The target is the transcription elongation factor SPT4 from the fungus Ceraceosorus, possibly a single domain of it. Its binding site is a strand edge with neighbouring loops and a short helical stretch, and the binder is an 89-residue miniprotein.

Target sequence: MSLKKEGKALRACKGCLFLQKGSEFMAKGCPNCEDVLQMQQSRDAVEDYTTTQFEGGAAIISPRESWVARFMRLDRKIPGMYAMSCSAKLPAEKQAQLDGTA

Starting binder: NLNFNYKLSPEEVEKMFKDLKKAMKEAKKLIKKYKKLGIKLELMLFIGEKNPFAAFIRDKNGNIKQVFKAKSAKKLMKKAKKYFKKLAQ

The two are predicted to dock like this:
Amino acid sequence: MSLKKEGKALRACKGCLFLQKGSEFMAKGCPNCEDVLQMQQSRDAVEDYTTTQFEGGAAIISPRESWVARFMRLDRKIPGMYAMSCSAKLPAEKQAQLDGTA
Amino acid sequence: NLNFNYKLSPEEVEKMFKDLKKAMKEAKKLIKKYKKLGIKLELMLFIGEKNPFAAFIRDKNGNIKQVFKAKSAKKLMKKAKKYFKKLAQ
């Protein structure tokens, strides 16, 4: 099986900043963006739509009541760990699809 | 601070996030235990700072009542728990 370091690296979803291991994106997809980004069991989607280049972290427990979540526009997303920012962007089509369905 | 992750090893960063995840579980229990206070608790990790673990505590209206910073998630949660206990007395 993959080495701990290779399968354990944290990645941030480019669509919602959710943080989890790449293997978890592969197994479960993105908890917020899966309808559009379809990462589950897709190595290409995980590589394209997540990044290891992210800054900071936040643990969001109650997104709708969270000042941090509202500032990061995560108030309608699931609780969890999130990167505070990343510079990597989704393809414009995917970003528009996420923005349109919100 | 665009280069937060460049000065720390991947293993050090991974450990800080593992510790943040454990603190998140503790924070969920703390919020549930003291739900009647209506106080919100948010945890943040500022990688590269001297005291990178932060807890933001707000009242029902969203106003900041207290901020704690600490070198470790464990120390941070000790401060947060003590604060919640004082408010409940």

The binder's first strand pairs with the target backbone at Gly57 and Ala59. Its first helix lies across a patch that includes target Leu10, Leu19, Phe54, Ile61 and Met81.

All structures and binding effects here are computed estimates that would need confirming by experiment. Mutations are always in the binder, and each variant is built on and compared with the incumbent, the best design so far.

## Variant 1: position 40

If the binder carries p.Lys40Val, does predicted binding get stronger?

Result: Yes, it gets stronger, and this variant becomes the incumbent. Lys40, in the first strand, touches target Glu65 and hydrogen-bonds to its backbone. Valine keeps the contact but loses the bond, so the contacts do not explain the gain. Valine's preference for strands may help.

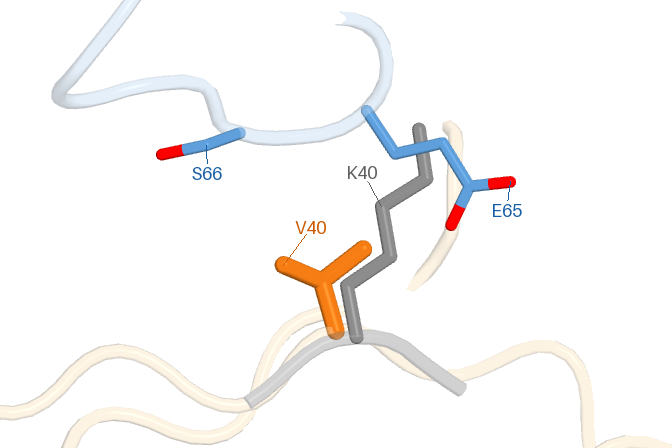
p.Lys40Val beside target Glu65 and Ser66, with the old side chain gray, the new one orange and target residues blue. Each close-up shows one of several predicted models, with close polar atoms joined by dashes; the text counts only contacts that most of the models share.

## Variant 2: positions 17 and 43

Does p.Phe17Gln + p.Leu43Ile raise predicted binding?

Result: It doesn't; it lowers it sharply. No reliable bound arrangement emerges. In the incumbent, helix residue Phe17 nestles among target Leu10, Leu19, Phe54 and Met81, while strand residue Leu43 pairs with target Ala59. Polar glutamine probably suits that greasy patch poorly, though the two mutations cannot be separated.

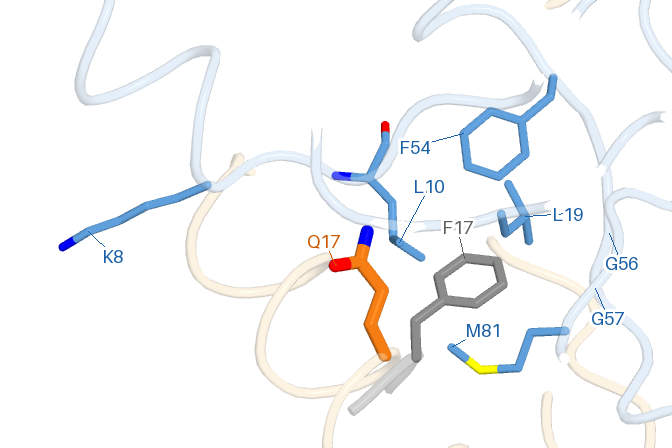
p.Phe17Gln with target Leu10, Leu19, Phe54 and Met81.

## Variant 3: positions 2, 20, 41 and 42

Is p.Leu2Phe + p.Leu20Trp + p.Leu41Tyr + p.Glu42Arg predicted to be better, worse or a tie?

Result: Worse, by a wide margin. The complex cannot be modelled with confidence. Binder Glu42 normally hydrogen-bonds to target Ser66 and the backbone of Trp67 and Val68, and arginine cannot accept such bonds. Added bulk might also crowd target Ala59 and Met81 at position 20, or Ile61 at position 41. Leu2 has no lasting contact.

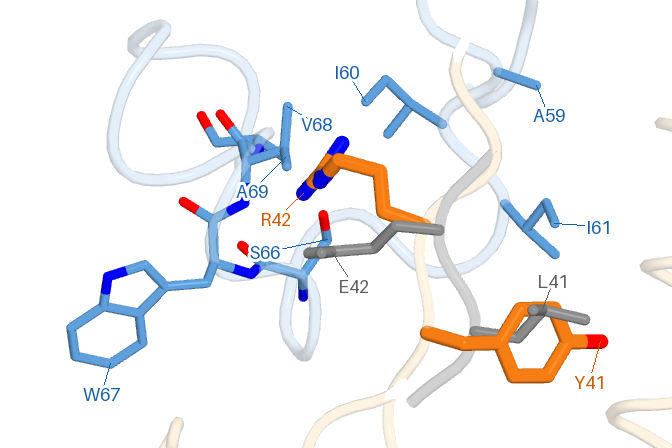
p.Glu42Arg and p.Leu41Tyr, drawn on the incumbent's pose near target Ile61, Ser66, Trp67 and Val68.

## Variant 4: position 17

Does p.Phe17Tyr help or hurt predicted binding?

Result: It helps, and Tyr17 is carried forward. The ring still meets target Leu10, Leu19, Phe54 and Met81, giving up Gly57 but adding a hydrogen bond to the Gly56 backbone. The likely advantage is a polar anchor that preserves the aromatic packing. Nearby, binder Leu20 gains target Gly57, and binder Met24 trades Ile61 for Met81.

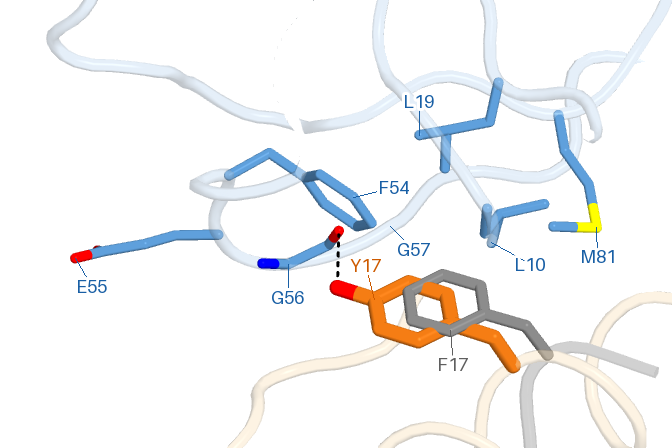
p.Phe17Tyr with target Leu10, Leu19, Phe54, Gly56 and Met81.

## Variant 5: positions 20 and 43

If only variants predicted to improve binding are affordable, does p.Leu20Val + p.Leu43Phe qualify?

Result: It doesn't; predicted binding drops steeply. Helix residue Leu20 spans target Gly57, Ala59 and Met81, but the shorter valine reaches only Met81. Phe43 keeps the backbone pairing with target Ala59 and adds Ile61, while binder Lys21 and Phe46 lose their contacts. A gap at position 20 is plausible, as is disruption by the new ring.

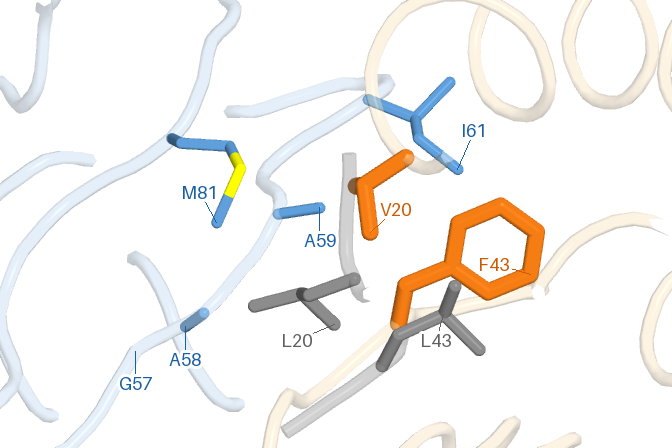
p.Leu43Phe and p.Leu20Val with target Gly57, Ala59, Ile61 and Met81.

## Variant 6: positions 27 and 44

With p.Ala27Gly + p.Met44Leu, would the binder be expected to bind more strongly?

Result: Yes, and both mutations join the incumbent. In the strand, Met44 touches target Val68 and Met84, whereas Leu44 touches Ala58 and Met84. Branched leucine may fit this nonpolar hollow more snugly. Helix position 27 only grazes target Ile61 before and after, although binder Leu41 now meets that residue. Neither mutation can take sole credit.

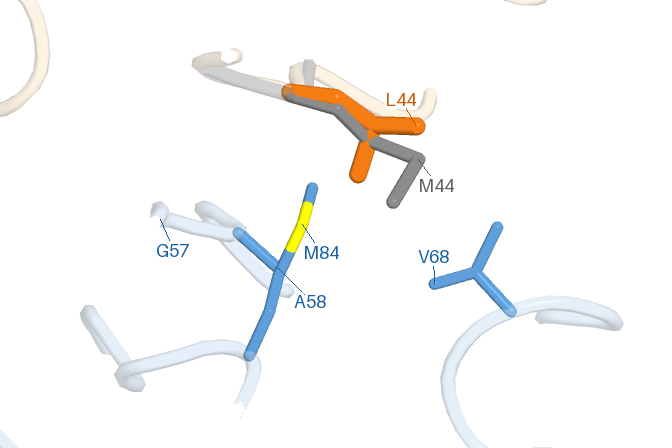
p.Met44Leu with target Ala58, Val68 and Met84.

## Variant 7: positions 8, 20, 58 and 61

Say whether p.Leu8Pro + p.Leu20Phe + p.Arg58Leu + p.Asn61Lys raises predicted binding.

Result: It does, and all four are kept. Phe20 retains leucine's contacts with target Gly57, Ala59 and Met81 and adds Ala58, suggesting that a flat ring covers these small residues well. Binder Leu58 has less contact with target Trp67 than arginine did, binder Lys61 just brushes it, and Pro8 stays off the interface. Binder Ile31 gains a contact while Lys21, Val40 and Leu41 lose theirs, so the benefit cannot be assigned to one change.

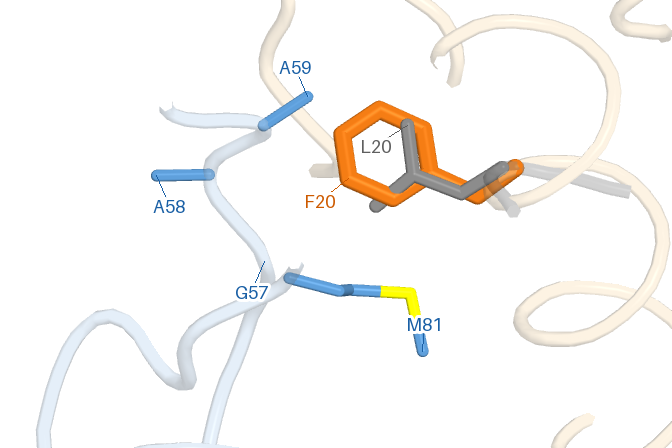
p.Leu20Phe with target Gly57, Ala58, Ala59 and Met81.

## Variant 8: position 44

Which tag does the prediction give p.Leu44Phe: better, worse or tie?

Result: Worse, and substantially so. In the current incumbent, Leu44 touches target Ala58, Val68 and Met84. Phenylalanine keeps only Ala58, and new contacts from binder residues 41 and 43 to target Ile61 do not compensate. The rigid ring appears to be the wrong shape for this hollow.

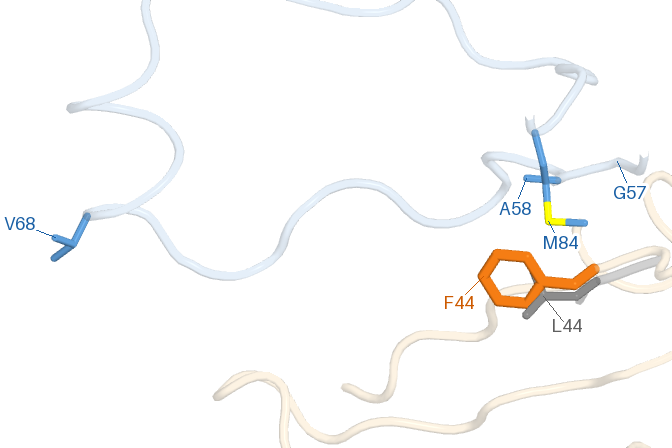
p.Leu44Phe with target Ala58, Val68 and Met84.

## Variant 9: positions 17, 20, 42 and 58

Is p.Tyr17His + p.Phe20Glu + p.Glu42Ser + p.Leu58Ile expected to help or hurt?

Result: It hurts predicted binding badly. The binder finds no dependable placement. Histidine shrinks the ring beside target Leu10 and Leu19, glutamate brings charge to the nonpolar surface at Ala59 and Met81, and serine may be too short to replace Glu42's bonds. Any could contribute; binder position 58 had little contact to lose.

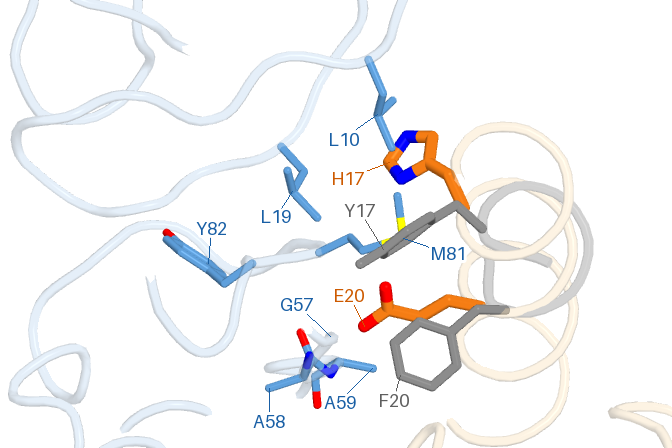
p.Tyr17His and p.Phe20Glu, drawn on the incumbent's pose near target Leu10, Leu19, Ala59 and Met81.

## Variant 10: positions 17, 26, 42 and 46

On a budget reserved for predicted improvements, does p.Tyr17Gly + p.Glu26Leu + p.Glu42Ser + p.Phe46Thr qualify?

Result: It doesn't; predicted binding falls a long way. The modelled complex is too uncertain to read. Glycine removes the Tyr17 ring, serine shortens the link to target Ser66, and threonine replaces the loop ring resting on target Met84. These combined losses probably matter more than changing Glu26, which has no steady partner on the target.

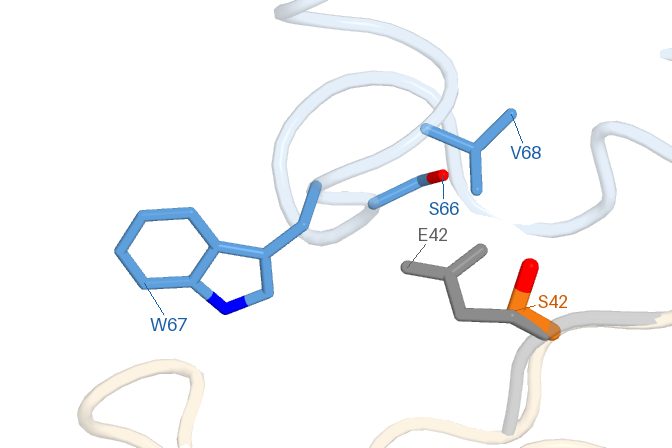
p.Glu42Ser, drawn on the incumbent's pose near target Ser66, Trp67 and Val68.

## Variant 11: position 20

If the binder carries p.Phe20Thr, is its binding predicted to strengthen?

Result: No, it weakens greatly instead. Threonine touches target Met81 but no longer reaches Gly57, Ala58 or Ala59. Binder Ile31 and Leu44 also lose contact with target Ile61 and Met84, respectively. Echoing the earlier valine, this single mutation suggests that position 20 needs enough nonpolar bulk to reach the target strand.

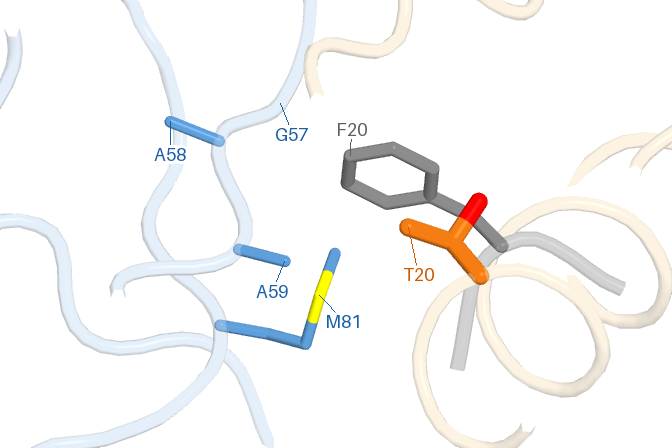
p.Phe20Thr with target Gly57, Ala58, Ala59 and Met81.

## Variant 12: positions 14 and 46

Does p.Glu14Lys + p.Phe46Ile increase computed binding?

Result: It doesn't; it lowers it markedly. Phe46, just past the first strand, leans on target Met84, and isoleucine loses that contact. Aromatic rings pair well with methionine, making this the likelier cause. Helix position 14 makes no steady contact either way, but its charge reversal could still matter.

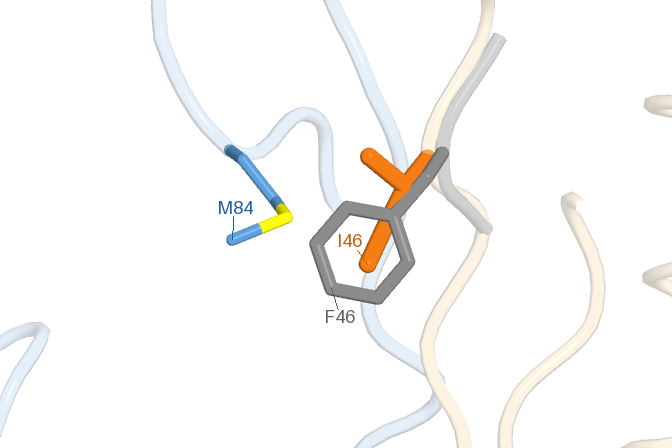
p.Phe46Ile beside target Met84.

## Variant 13: positions 45, 47, 60 and 62

Better, worse or tie: what is predicted for p.Leu45Lys + p.Ile47Val + p.Lys60Arg + p.Gly62Gln?

Result: Much worse. Lys45 preserves leucine's backbone bond and contact with target Gly57. Among the binder's loop residues, Val47 now meets target Glu55, Gln62 meets Trp67, and Arg60 remains marginal. These contacts do not account for the decline, though partly burying a charge at position 45 could be costly.

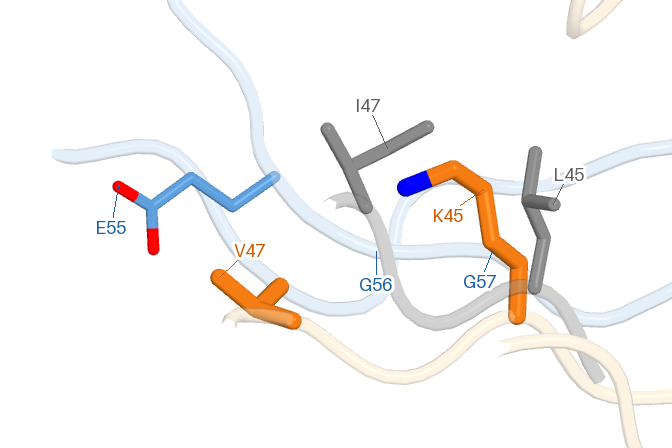
p.Leu45Lys and p.Ile47Val with target Glu55, Gly56 and Gly57.

## Variant 14: positions 20, 27, 44 and 45

In the prediction, does p.Phe20Ser + p.Gly27Tyr + p.Leu44Asn + p.Leu45His help or hurt?

Result: It hurts severely. No convincing complex forms in the model. Polar residues replace the nonpolar side chains covering target Gly57, Ala58 and Met84, and tyrosine adds bulk near target Ile61. Lost hydrophobic burial is a reasonable explanation, with the individual shares unknown.

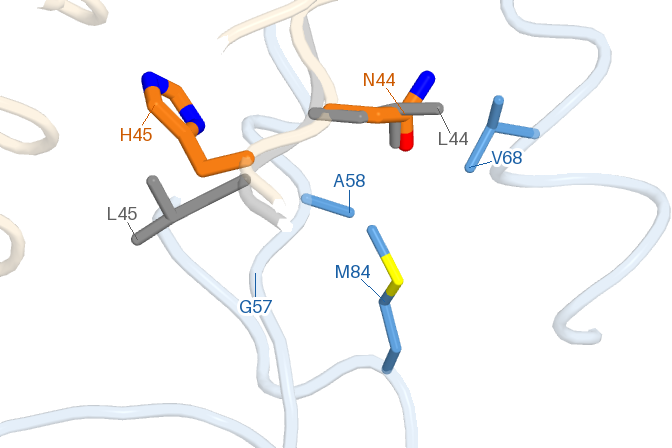
p.Leu44Asn and p.Leu45His, drawn on the incumbent's pose near target Gly57, Ala58, Val68 and Met84.

## Variant 15: positions 24, 42, 44 and 46

With funds only for predicted gains, does p.Met24Tyr + p.Glu42Phe + p.Leu44Ser + p.Phe46Pro qualify?

Result: It doesn't; predicted binding goes far down. The binder's position becomes uncertain. Phenylalanine cannot make Glu42's side-chain hydrogen bonds, and serine and proline offer less to target Met84. Tyrosine may also crowd the place where helix residue Met24 meets target Ala59, Gly80 and Met81.

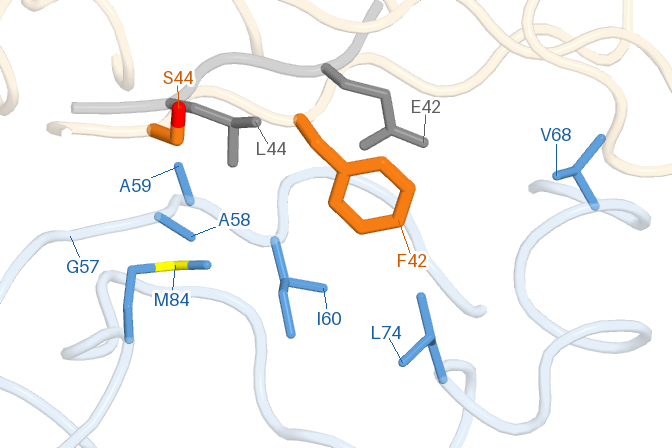
p.Glu42Phe and p.Leu44Ser with target Ala58, Val68 and Met84.

## Variant 16: position 45

Would p.Leu45Arg make the modelled binding stronger?

Result: No, it would weaken it considerably. This mutation alone leaves no trustworthy binding geometry. Leu45 pairs with and lies against target Gly57. Arginine could make the same backbone bond, so its long, charged side chain is the probable obstacle, consistent with the lysine variant.

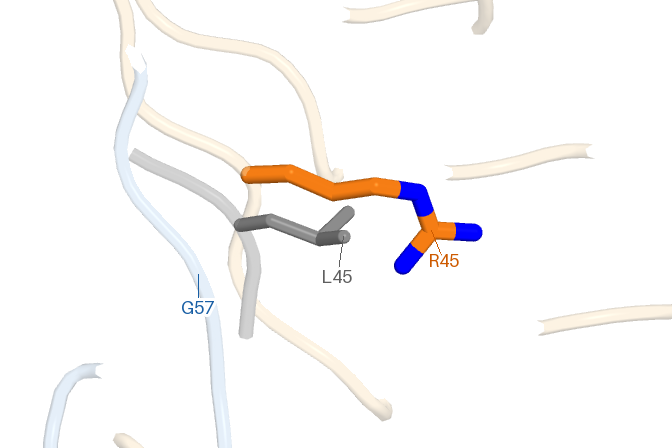
p.Leu45Arg beside target Gly57.

## Variant 17: position 44

Say whether p.Leu44Ala raises predicted binding.

Result: It doesn't; it lowers it steeply. The model cannot settle on a bound position. Alanine's methyl group presumably leaves empty the space that leucine fills between target Ala58, Val68 and Met84.

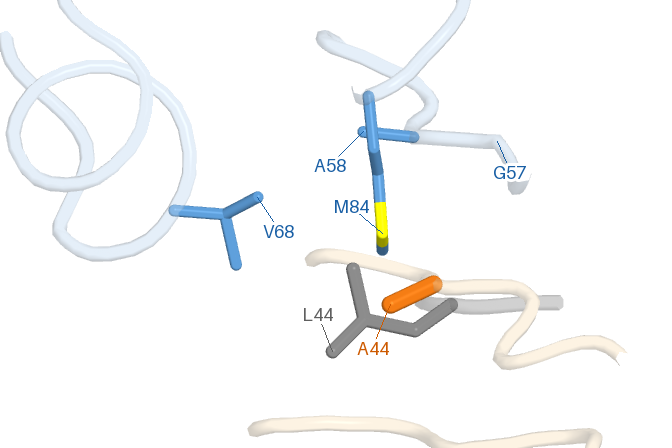
p.Leu44Ala with target Ala58, Val68 and Met84.

## Variant 18: position 44

Is the predicted tag for p.Leu44Trp better, worse or tie?

Result: Worse, by a large margin. Tryptophan touches target Met84 but loses Ala58 and Val68, and contact with target Ile61 shifts from binder Ile31 to Leu43. Together with phenylalanine and alanine, it suggests a hollow that needs filling but accommodates rings poorly.

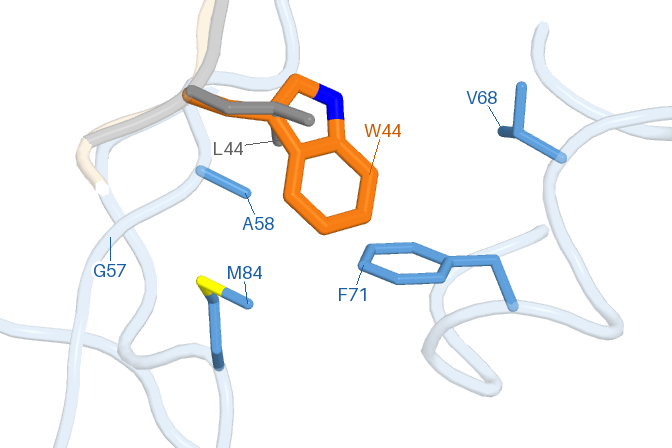
p.Leu44Trp with target Ala58, Val68, Phe71 and Met84.

## What the target asks of a binder

The best design is variant 7, which is predicted to bind far better than the start and has a confidently modelled interface. It carries p.Leu8Pro + p.Phe17Tyr + p.Leu20Phe + p.Ala27Gly + p.Lys40Val + p.Met44Leu + p.Arg58Leu + p.Asn61Lys.

Final binder: NLNFNYKPSPEEVEKMYKDFKKAMKEGKKLIKKYKKLGIVLELLLFIGEKNPFAAFILDKKGNIKQVFKAKSAKKLMKKAKKYFKKLAQ

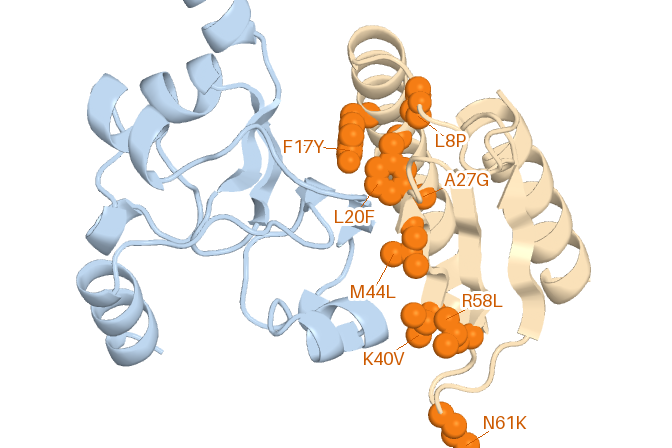
The whole final complex, with the target pale blue, the binder pale orange and side chains that differ from the start as orange spheres.

On the binder's helix, the predictions favor tyrosine at 17, covering target Leu10, Leu19 and Phe54 while bonding to Gly56, and a sizeable nonpolar residue such as phenylalanine at 20. Binder Met24, Lys28 and Ile31 extend this face toward target Ile61.

Along the binder's strand, they favor valine over lysine at 40, backbone pairing through Leu43 and Leu45, and a medium-sized aliphatic side chain at 44, with leucine the best supported. They also favor keeping Glu42 for its hydrogen bonds to target Ser66, Trp67 and Val68, and Phe46 against target Met84, although neither is tested alone.

The changes to avoid, on these predictions, are small or polar residues at 20, rings or very small residues at 44, positive charge at 45 and, less certainly, loss of the phenylalanine or tyrosine ring at 17.